The binder, a nanobody, covered a helix, the loop after it and a neighboring strand on an Apple domain-containing protein from Araneidae. All structures and effects on binding described here were computed, and none was tested experimentally.

Target sequence: MASGQDLPYDMRSFSRCVLSVILLLFLEQAESAKFKIAYKDSKSKQVEESHPVKRASLVQCAAHCLRKDDCDGFSIDSSRICRILKGQIEEGQCPGDGCEDRKGYSVFKV

Starting binder: EVQLVESGGGLVQPGGSLRLSCTTSTSLGGFYVGGWYRQAPGKQRELVASIFNYGSTEYADSMKGRFTISRDNARNTVFLEMNNLTTEDTAVYYCNAVSIGSDGTFYRYWGQGTQVTVSS

Folding the sequences together gives this model.
């Protein structure tokens, strides 16, 4: 029964555990996200906005958001102005408590 | 497998300059935005600079025009030129970059870091 569980402290087992932790730390150096649309043709009302980044595509704006530690979402408009959003971004139909109609303006959340 | 490798860190006197490099194992064209973070002992890491694949750049307000980020797609390398360094710039500097996978997931990758020490 005890032999069906490897003892945790063989020196080689310890080295492999340390290497596994090191590999997990390397894997934790990669973070991932998917974004979903929160509002289309609308802007969010209840969030802090960053400095605008100009000339950004949707994909570039999403990537910009993921580079930041505290990004909760982003907005992008038809002029390709990208803003990073911090705060609670709600989903729903506009007009509503969390958004207002704004043609050409889309909000995505993490 | 994507890897980011930093180099160029070291010991430098106040007022000095360093150039950090981040070489990627894959084409830079696959990264939409990249740049640098830093972390001093006992502090939260902070964004230093960003560069988009189309050339636009951003800097944290605290860098005060002393740092310049650039990229060289032919060498798969992102650079950070740091000038007029002070002891407050002492930190581990991390390269990071964002790509998108075929499934639409965005991935943020980190290097292992390079130490910059500004000391008399």
């Amino acid at each position: 029964m005890a032999s069906g569980q490897d003892l945790p402290y063989d020196m080689r087992s310890f080295s492999r555990c340390v290497l596994s932790v090191i590999l997990l730390l390397f894997l934790e150096q990669a973070e991932s996200a998917k974004f979903k649309i929160a509002y289309k043709d609308s802007k969010s009302k209840q969030v802090e906005e960053s400095h605008p980044v100009k000339r950004a595509s949707l994909v570039q704006c999403a990537a910009h958001c993921l580079r930041k530690d505290d990004c909760d979402g982003f907005s992008i408009d038809s002029s390709r102005i990208c803003r990073i959003l911090k705060g609670q971004i709600e989903e729903g139909q506009c007009p509503g408590d969390g958004c207002e109609d704004r043609k050409g303006y889309s909000v995505f959340k993490v | 497998e994507v890897q980011l490798v930093e180099s160029g860190g070291g010991l430098v006197q106040p007022g000095g300059s360093l150039r950090l490099s981040c070489t990627t194992s894959t084409s830079l064209g696959g990264f939409y935005v990249g740049g640098w973070y830093r972390q001093a002992p006992g502090k939260q890491r902070e964004l230093v600079a960003s560069i988009f694949n189309y050339g636009s750049t951003e800097y944290a307000d605290s860098m005060k025009g002393r740092f310049t980020i650039s990229r060289d797609n032919a060498r798969n390398t992102v650079f950070l030129e740091m000038n007029n360094l002070t002891t407050e710039d002492t930190a581990v500097y991390y390269c990071n970059a964002v790509s998108i996978g075929s499934d639409g997931t965005f991935y943020r990758y980190w290097g292992q870091g390079t130490q910059v020490t500004v000391s008399s």

Numbering runs sequentially along each chain, not by an antibody scheme. In the starting design, which served as the first lead, CDR3 ran alongside the target strand, while CDR1, CDR2 and framework residues met the stretch from target Val59 to Asp69.

## Variant 1

Per the model, Gly34Glu+Gly35Asp+Tyr54Asp+Arg108His probably lowered affinity. No reliable placement emerged, leaving the new contacts unknown. The edits removed Tyr54, which had rested against target Arg55 and Gln60, and Arg108, which had formed salt bridges with target Glu31 and Asp69.

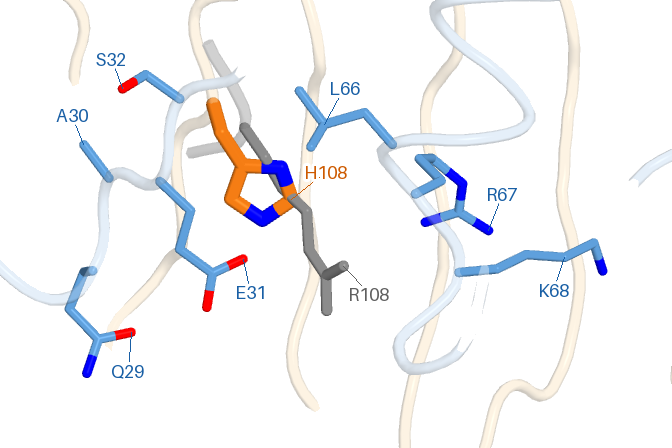
Arg108His is overlaid on the earlier pose near target Glu31, Leu66 and Arg67, with the old side chain gray, the new one orange and target residues blue. In every panel, a dashed line is a polar contact in that particular model; a bond that most other predictions lack is treated as absent in the text.

## Variant 2

With the binder carrying Tyr32Ser+Phe106Tyr+Tyr107Thr+Arg108Lys, predicted affinity rose sharply, and this became the current lead. Tyr106 kept the backbone bond to target Ala33 and contact with Phe35, but traded target Val59, Ala62 and Ala63 for Lys34 and Leu66. Thr107 hydrogen-bonded to target Ser32, where tyrosine had only packed. Lys108 held target Glu31 and Leu66 without arginine's salt bridges, and binder Ser32 largely released target Val59. A better fit along the strand may have outweighed the losses, though no edit was isolated.

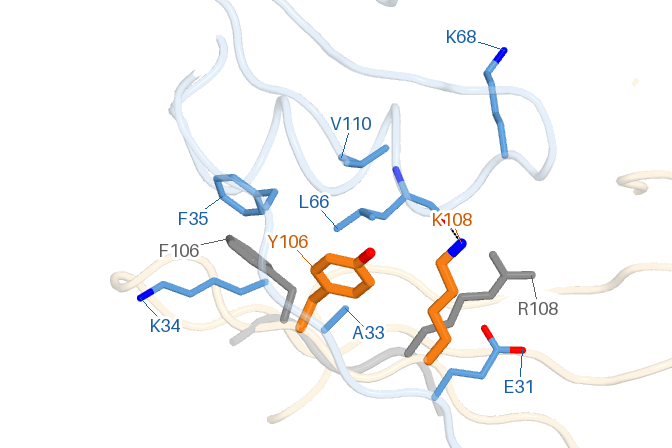
Phe106Tyr and Arg108Lys are shown with target Glu31, Ala33, Lys34, Phe35 and Leu66.

## Variant 3

For Val33Trp+Tyr54Ser+Ile100Tyr+Thr107His, computed binding strength shrank greatly. The complex could not be modeled with confidence. In the current lead, Val33 lay against target Ala63 and Arg67, and Ile100 against target Val59, Ala62, Ala63 and Leu66. Large rings may not have fitted so close to the helix.

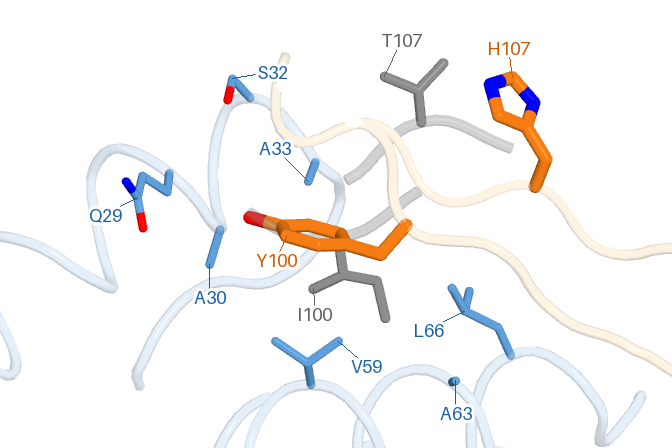
Ile100Tyr and Thr107His are shown with target Ser32, Val59, Ala63 and Leu66.

## Variant 4

Taken as a whole, Ser50Ala+Phe52Val+Lys108Arg+Tyr109Leu was predicted to bind far less tightly than the current lead. Ala50 lacked the hydroxyl that had bonded to target Arg67, and Val52 no longer reached target Ala63. The binder shifted, and its Val33 lost both of those target residues. Arg108 regained a salt bridge with target Glu31 and Leu109 reached target Phe26, evidently without compensating.

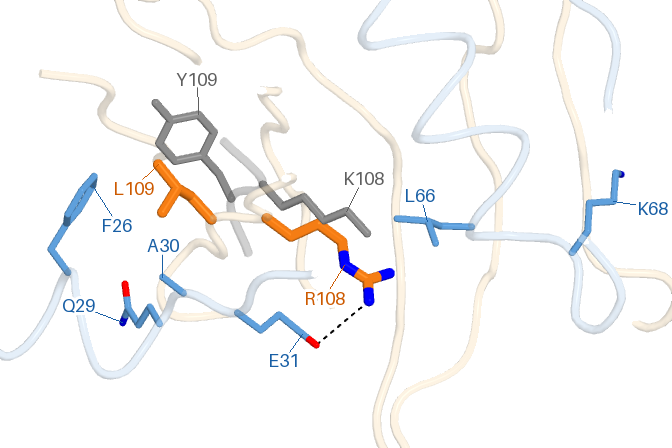
Lys108Arg and Tyr109Leu appear beside target Phe26, Ala30, Glu31 and Leu66.

## Variant 5

As for Val33Lys+Phe52Ser+Glu58Asn+Tyr106Gln, modeled binding suffered badly. With no dependable structure, the cause could only be inferred. The edits removed aromatic rings from target His64 and Phe35 and placed a positive charge near target Arg67.

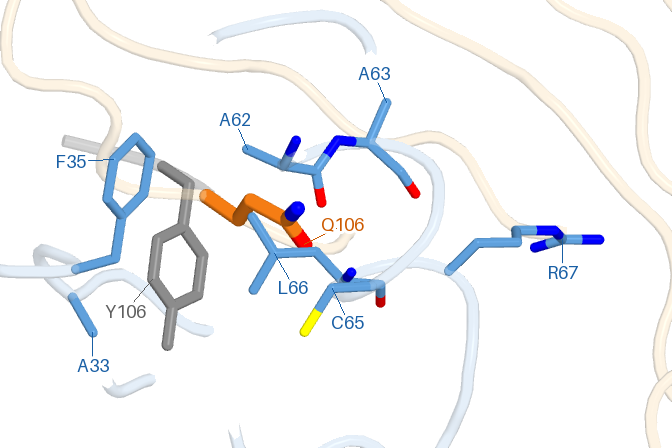
Tyr106Gln is overlaid on the earlier pose near target Ala33, Phe35 and Leu66.

## Variant 6

For Phe52Thr+Asn96Glu+Gly104Trp+Lys108Trp, predicted binding deteriorated steeply. Glu96 turned a hydrogen bond with target Arg67 into a salt bridge, but the binder moved, and Thr52 met target Gln60 instead of Ala63 and His64. Trp104 lost glycine's backbone bond to target Phe35, and Trp108 lost lysine's bond to the target Leu66 backbone.

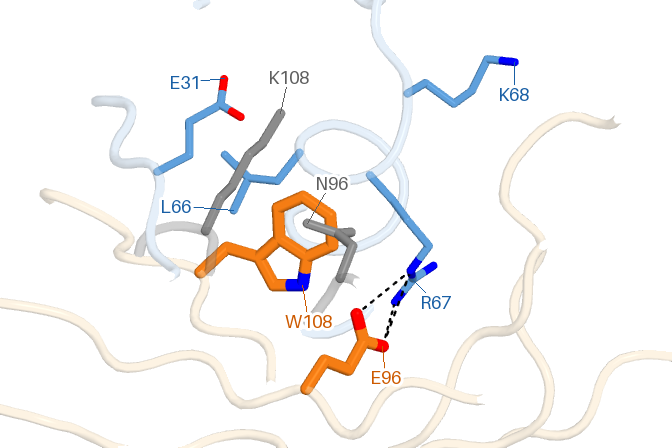
Lys108Trp and Asn96Glu are shown with target Glu31, Leu66 and Arg67.

## Variant 7

Per the model, Gly101Tyr+Thr107Asn+Lys108Asn+Tyr109Ser probably lowered affinity a great deal. The binder's position was unresolved. Its residues 107 to 109 had lined target Ser32, Glu31 and Ala30, so replacing them together may have loosened the strand pairing.

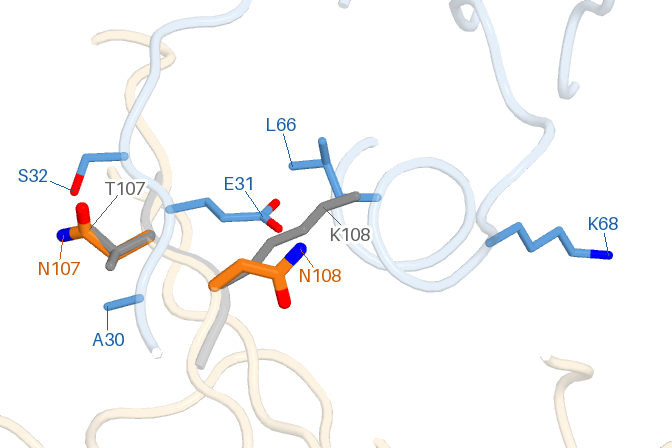
Lys108Asn and Thr107Asn are overlaid on the earlier pose near target Glu31, Ser32 and Leu66.

## Variant 8

With the binder carrying Gly30Asn+Gly34Gln+Val98Ile+Gly104Leu, predicted affinity rose, and this became the current lead. Leu104 kept the backbone bond to target Phe35 and added a side chain among target Phe35, Leu58, Phe74 and Phe108. Covering this hydrophobic patch was a plausible cause, though not an isolated one. Ile98 stayed on target Leu66, Gln34 only grazed target Arg67, and Asn30 made no lasting contact. Binder Tyr37 also gained a hydrogen bond to target Arg67.

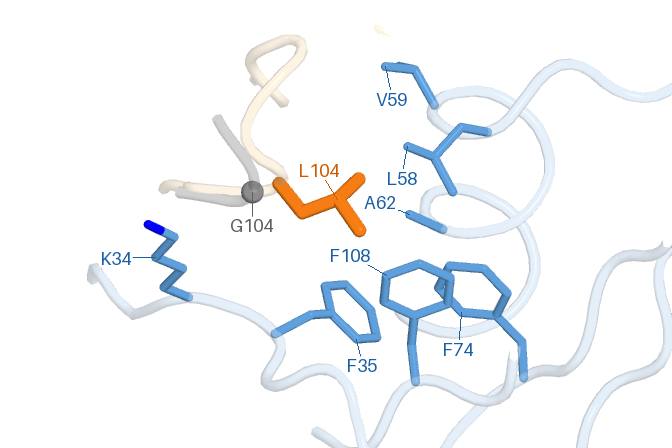
Gly104Leu appears among target Phe35, Leu58, Phe74 and Phe108.

## Variant 9

For Ser50Phe+Tyr54Met+Leu104Pro+Tyr109Glu, computed binding strength shrank greatly. Hydrogen bonds from binder positions 37, 49 and 50 to target Arg67 disappeared, perhaps through crowding by Phe50. Met54 lost the bond to target His64, Glu109 loosened from target Ala30, and Pro104 fell short of target Phe74.

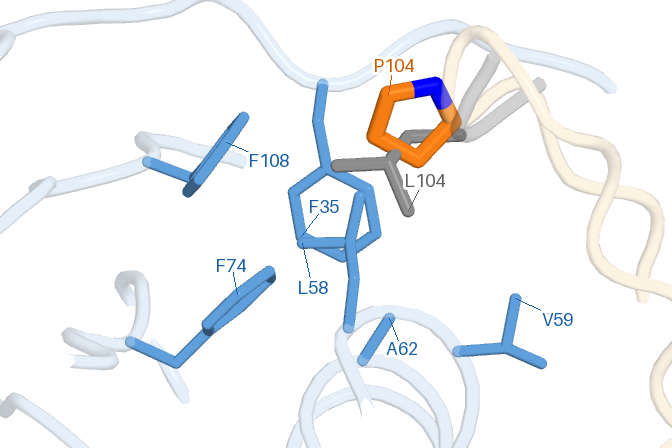
Leu104Pro is shown with target Phe35, Leu58, Phe74 and Phe108.

## Variant 10

Taken as a whole, Ser32Asn+Tyr54His+Thr105Ile+Lys108Gly was expected to bind less tightly than the current lead. Gly108 kept the backbone bond to target Glu31 but had no side chain to reach target Leu66. His54 lost the bond to target His64, and binder Arg45 its salt bridge with target Asp69. Ile105 gained packing against target Lys34, while position 32 stayed peripheral.

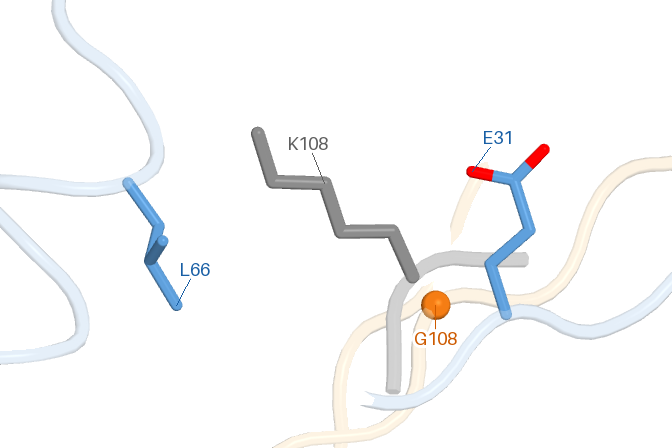
Lys108Gly appears beside target Glu31 and Leu66.

## Variant 11

As for Gln34Asp+Phe52Leu+Tyr106Met+Tyr109Thr, modeled binding suffered heavily. Asp34 formed a salt bridge with target Arg67, but the binder shifted and its Val33 lost target Ala63 and Arg67. Leu52 slid toward target Val53 and Gln60, Met106 leaned from target Lys34 toward Ala62 and Ala63, and Thr109 let go of target Ala30.

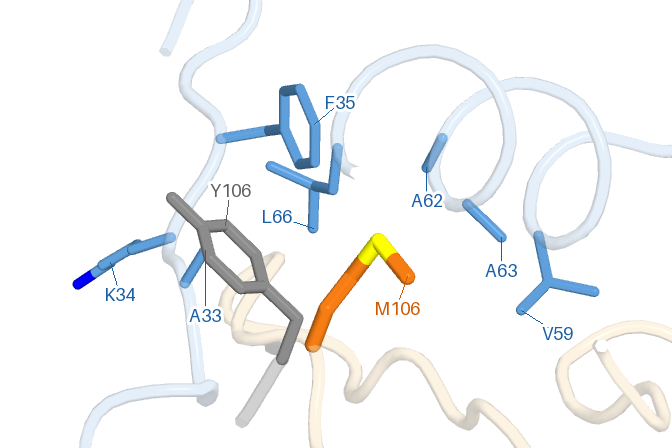
Tyr106Met is shown with target Lys34, Phe35, Ala62, Ala63 and Leu66.

## Variant 12

For Ser50Asp+Phe52Tyr+Tyr54Thr+Leu104Tyr, predicted binding deteriorated. Asp50 paired with the charge of target Arg67, but binder Tyr37 and Ala49 lost hydrogen bonds to that residue. Tyr52 took over the bond to target His64 from position 54. Tyr104 missed target Phe74, suggesting that a flat ring suited the patch less well than branched leucine.

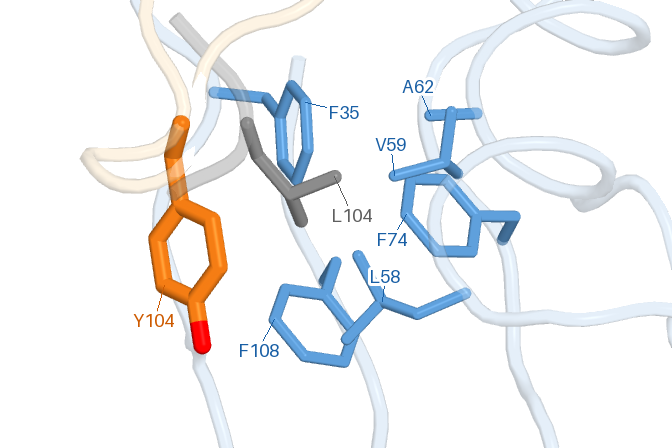
Leu104Tyr appears among target Phe35, Leu58, Phe74 and Phe108.

## Variant 13

Per the model, Val33Asp+Glu58Asp+Ile100Phe+Tyr106Val probably lowered affinity severely. No trustworthy complex emerged. Possible causes included burying a charge against target Ala63, crowding the helix with Phe100, and removing the Tyr106 ring that had spanned target Phe35 and Leu66.

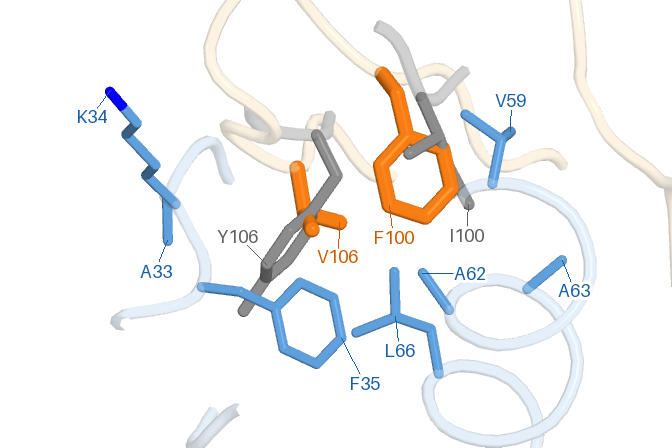
Tyr106Val and Ile100Phe are overlaid on the earlier pose near target Phe35, Val59, Ala63 and Leu66.

## Variant 14

With the binder carrying Val33Glu+Ile98Phe+Leu104Glu+Lys108Val, predicted affinity fell sharply. The new contacts could not be established. Glutamates replaced side chains that had made nonpolar contacts, and valine could not supply lysine's hydrogen bond to the target Leu66 backbone.

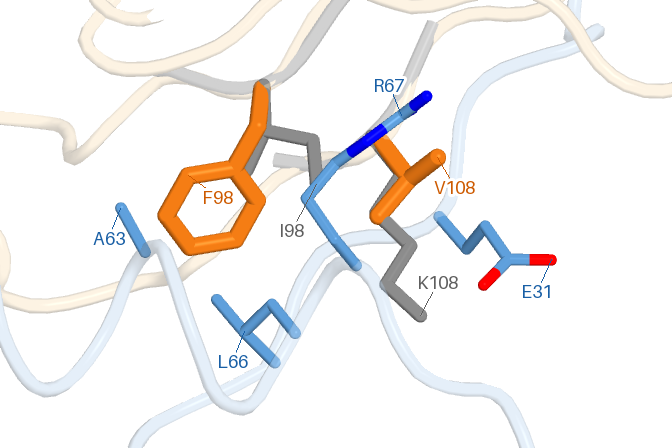
Lys108Val and Ile98Phe are overlaid on the earlier pose near target Glu31, Leu66 and Arg67.

## Variant 15

For Ser32Asp+Ile100Val+Gly101Leu+Thr105Ser, computed binding strength stayed about the same, and the current lead was kept. Val100 held target Val59 and Ala63 but released Ala62 and Leu66. Ser105 settled against target Lys34, while binder positions 32 and 101 remained marginal. Target Arg67 lost hydrogen bonds from binder Tyr37 and Ala49 but gained a salt bridge with binder Glu58, so the changes may have balanced.

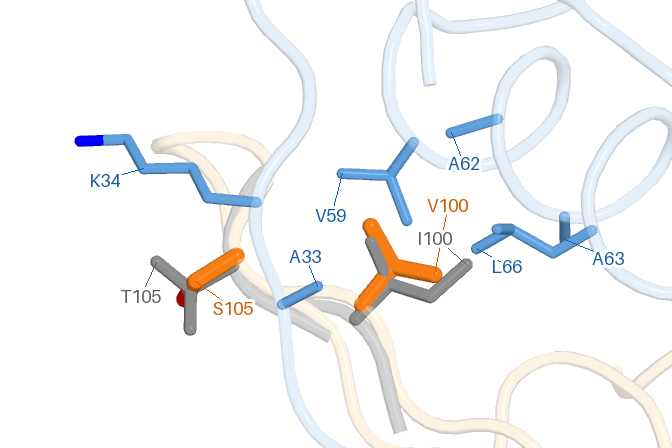
Ile100Val and Thr105Ser are shown with target Lys34, Val59, Ala62, Ala63 and Leu66.

## Variant 16

Taken as a whole, Ile100Leu+Leu104Trp+Tyr106Lys+Tyr109Met was predicted to bind far less tightly than the current lead. Its placement was uncertain. Lys106 may have brought a charge between target Phe35 and Leu66, and Trp104 may have been too large for the neighboring patch.

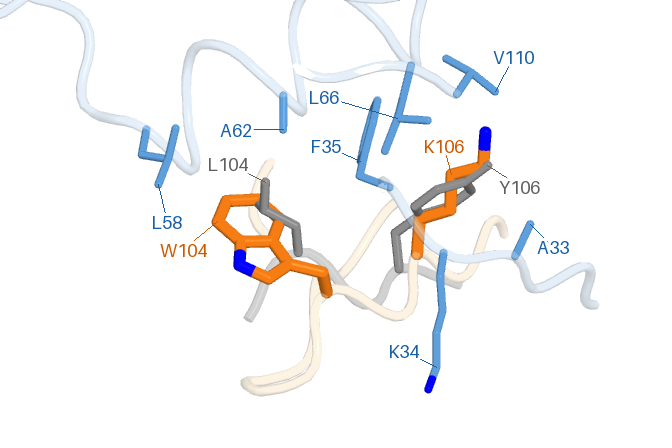
Tyr106Lys and Leu104Trp appear beside target Lys34, Phe35, Leu58 and Leu66.

## Variant 17

As for Ile98Lys+Ile100Arg+Asp103Tyr+Tyr109Ser, modeled binding suffered greatly. No convincing arrangement was found. Both isoleucines had touched target Leu66, and positive charges probably suited neither that nonpolar surface nor nearby target Arg67.

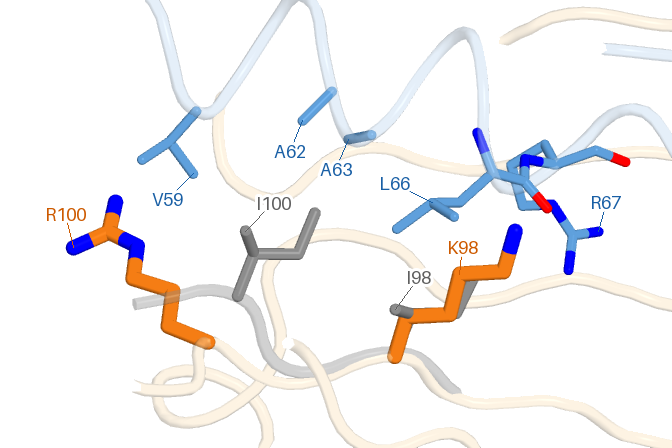
Ile100Arg and Ile98Lys are overlaid on the earlier pose near target Val59, Ala63, Leu66 and Arg67.

## The resulting design

Variant 8 was the best overall, carrying Tyr32Ser+Phe106Tyr+Tyr107Thr+Arg108Lys together with Gly30Asn+Gly34Gln+Val98Ile+Gly104Leu. It was predicted to bind far better than the start, with moderate confidence in its interface.

Final binder: EVQLVESGGGLVQPGGSLRLSCTTSTSLGNFSVQGWYRQAPGKQRELVASIFNYGSTEYADSMKGRFTISRDNARNTVFLEMNNLTTEDTAVYYCNAISIGSDLTYTKYWGQGTQVTVSS

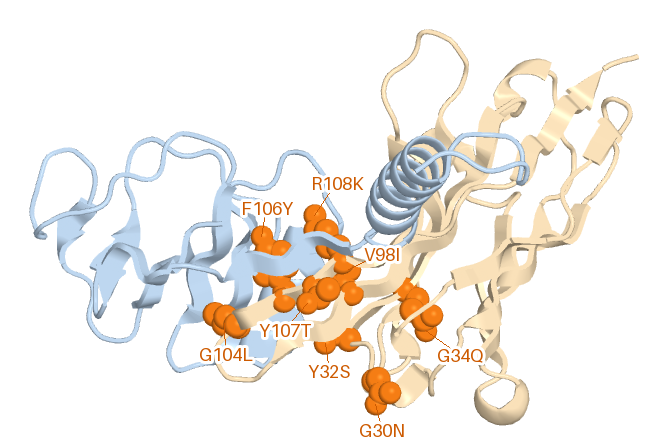
The whole final complex shows the target in pale blue, the binder in pale orange and side chains that differ from the start as orange spheres.

Because edits always came in groups, preferences at single positions remained inferences. The predictions favored a CDR3 whose backbone at 104, 106, 108 and 110 paired with target Phe35, Ala33, Glu31 and Gln29. Along it, they favored leucine at 104 for the hydrophobic patch, tyrosine at 106 between strand and helix, threonine at 107 for target Ser32, lysine at 108 for the target Leu66 backbone, and tyrosine at 109 over target Ala30.

Against the helix, they favored aliphatic side chains at binder 33, 98 and 100, aromatic rings at 52 and 54, and neutral hydrogen bonds from Tyr37, Ala49, Ser50 and Asn96 to target Arg67. They argued against charges or large rings at the aliphatic positions, against removing the rings at 52, 54, 106 or 109, and against trading close packing and hydrogen bonds for a new salt bridge.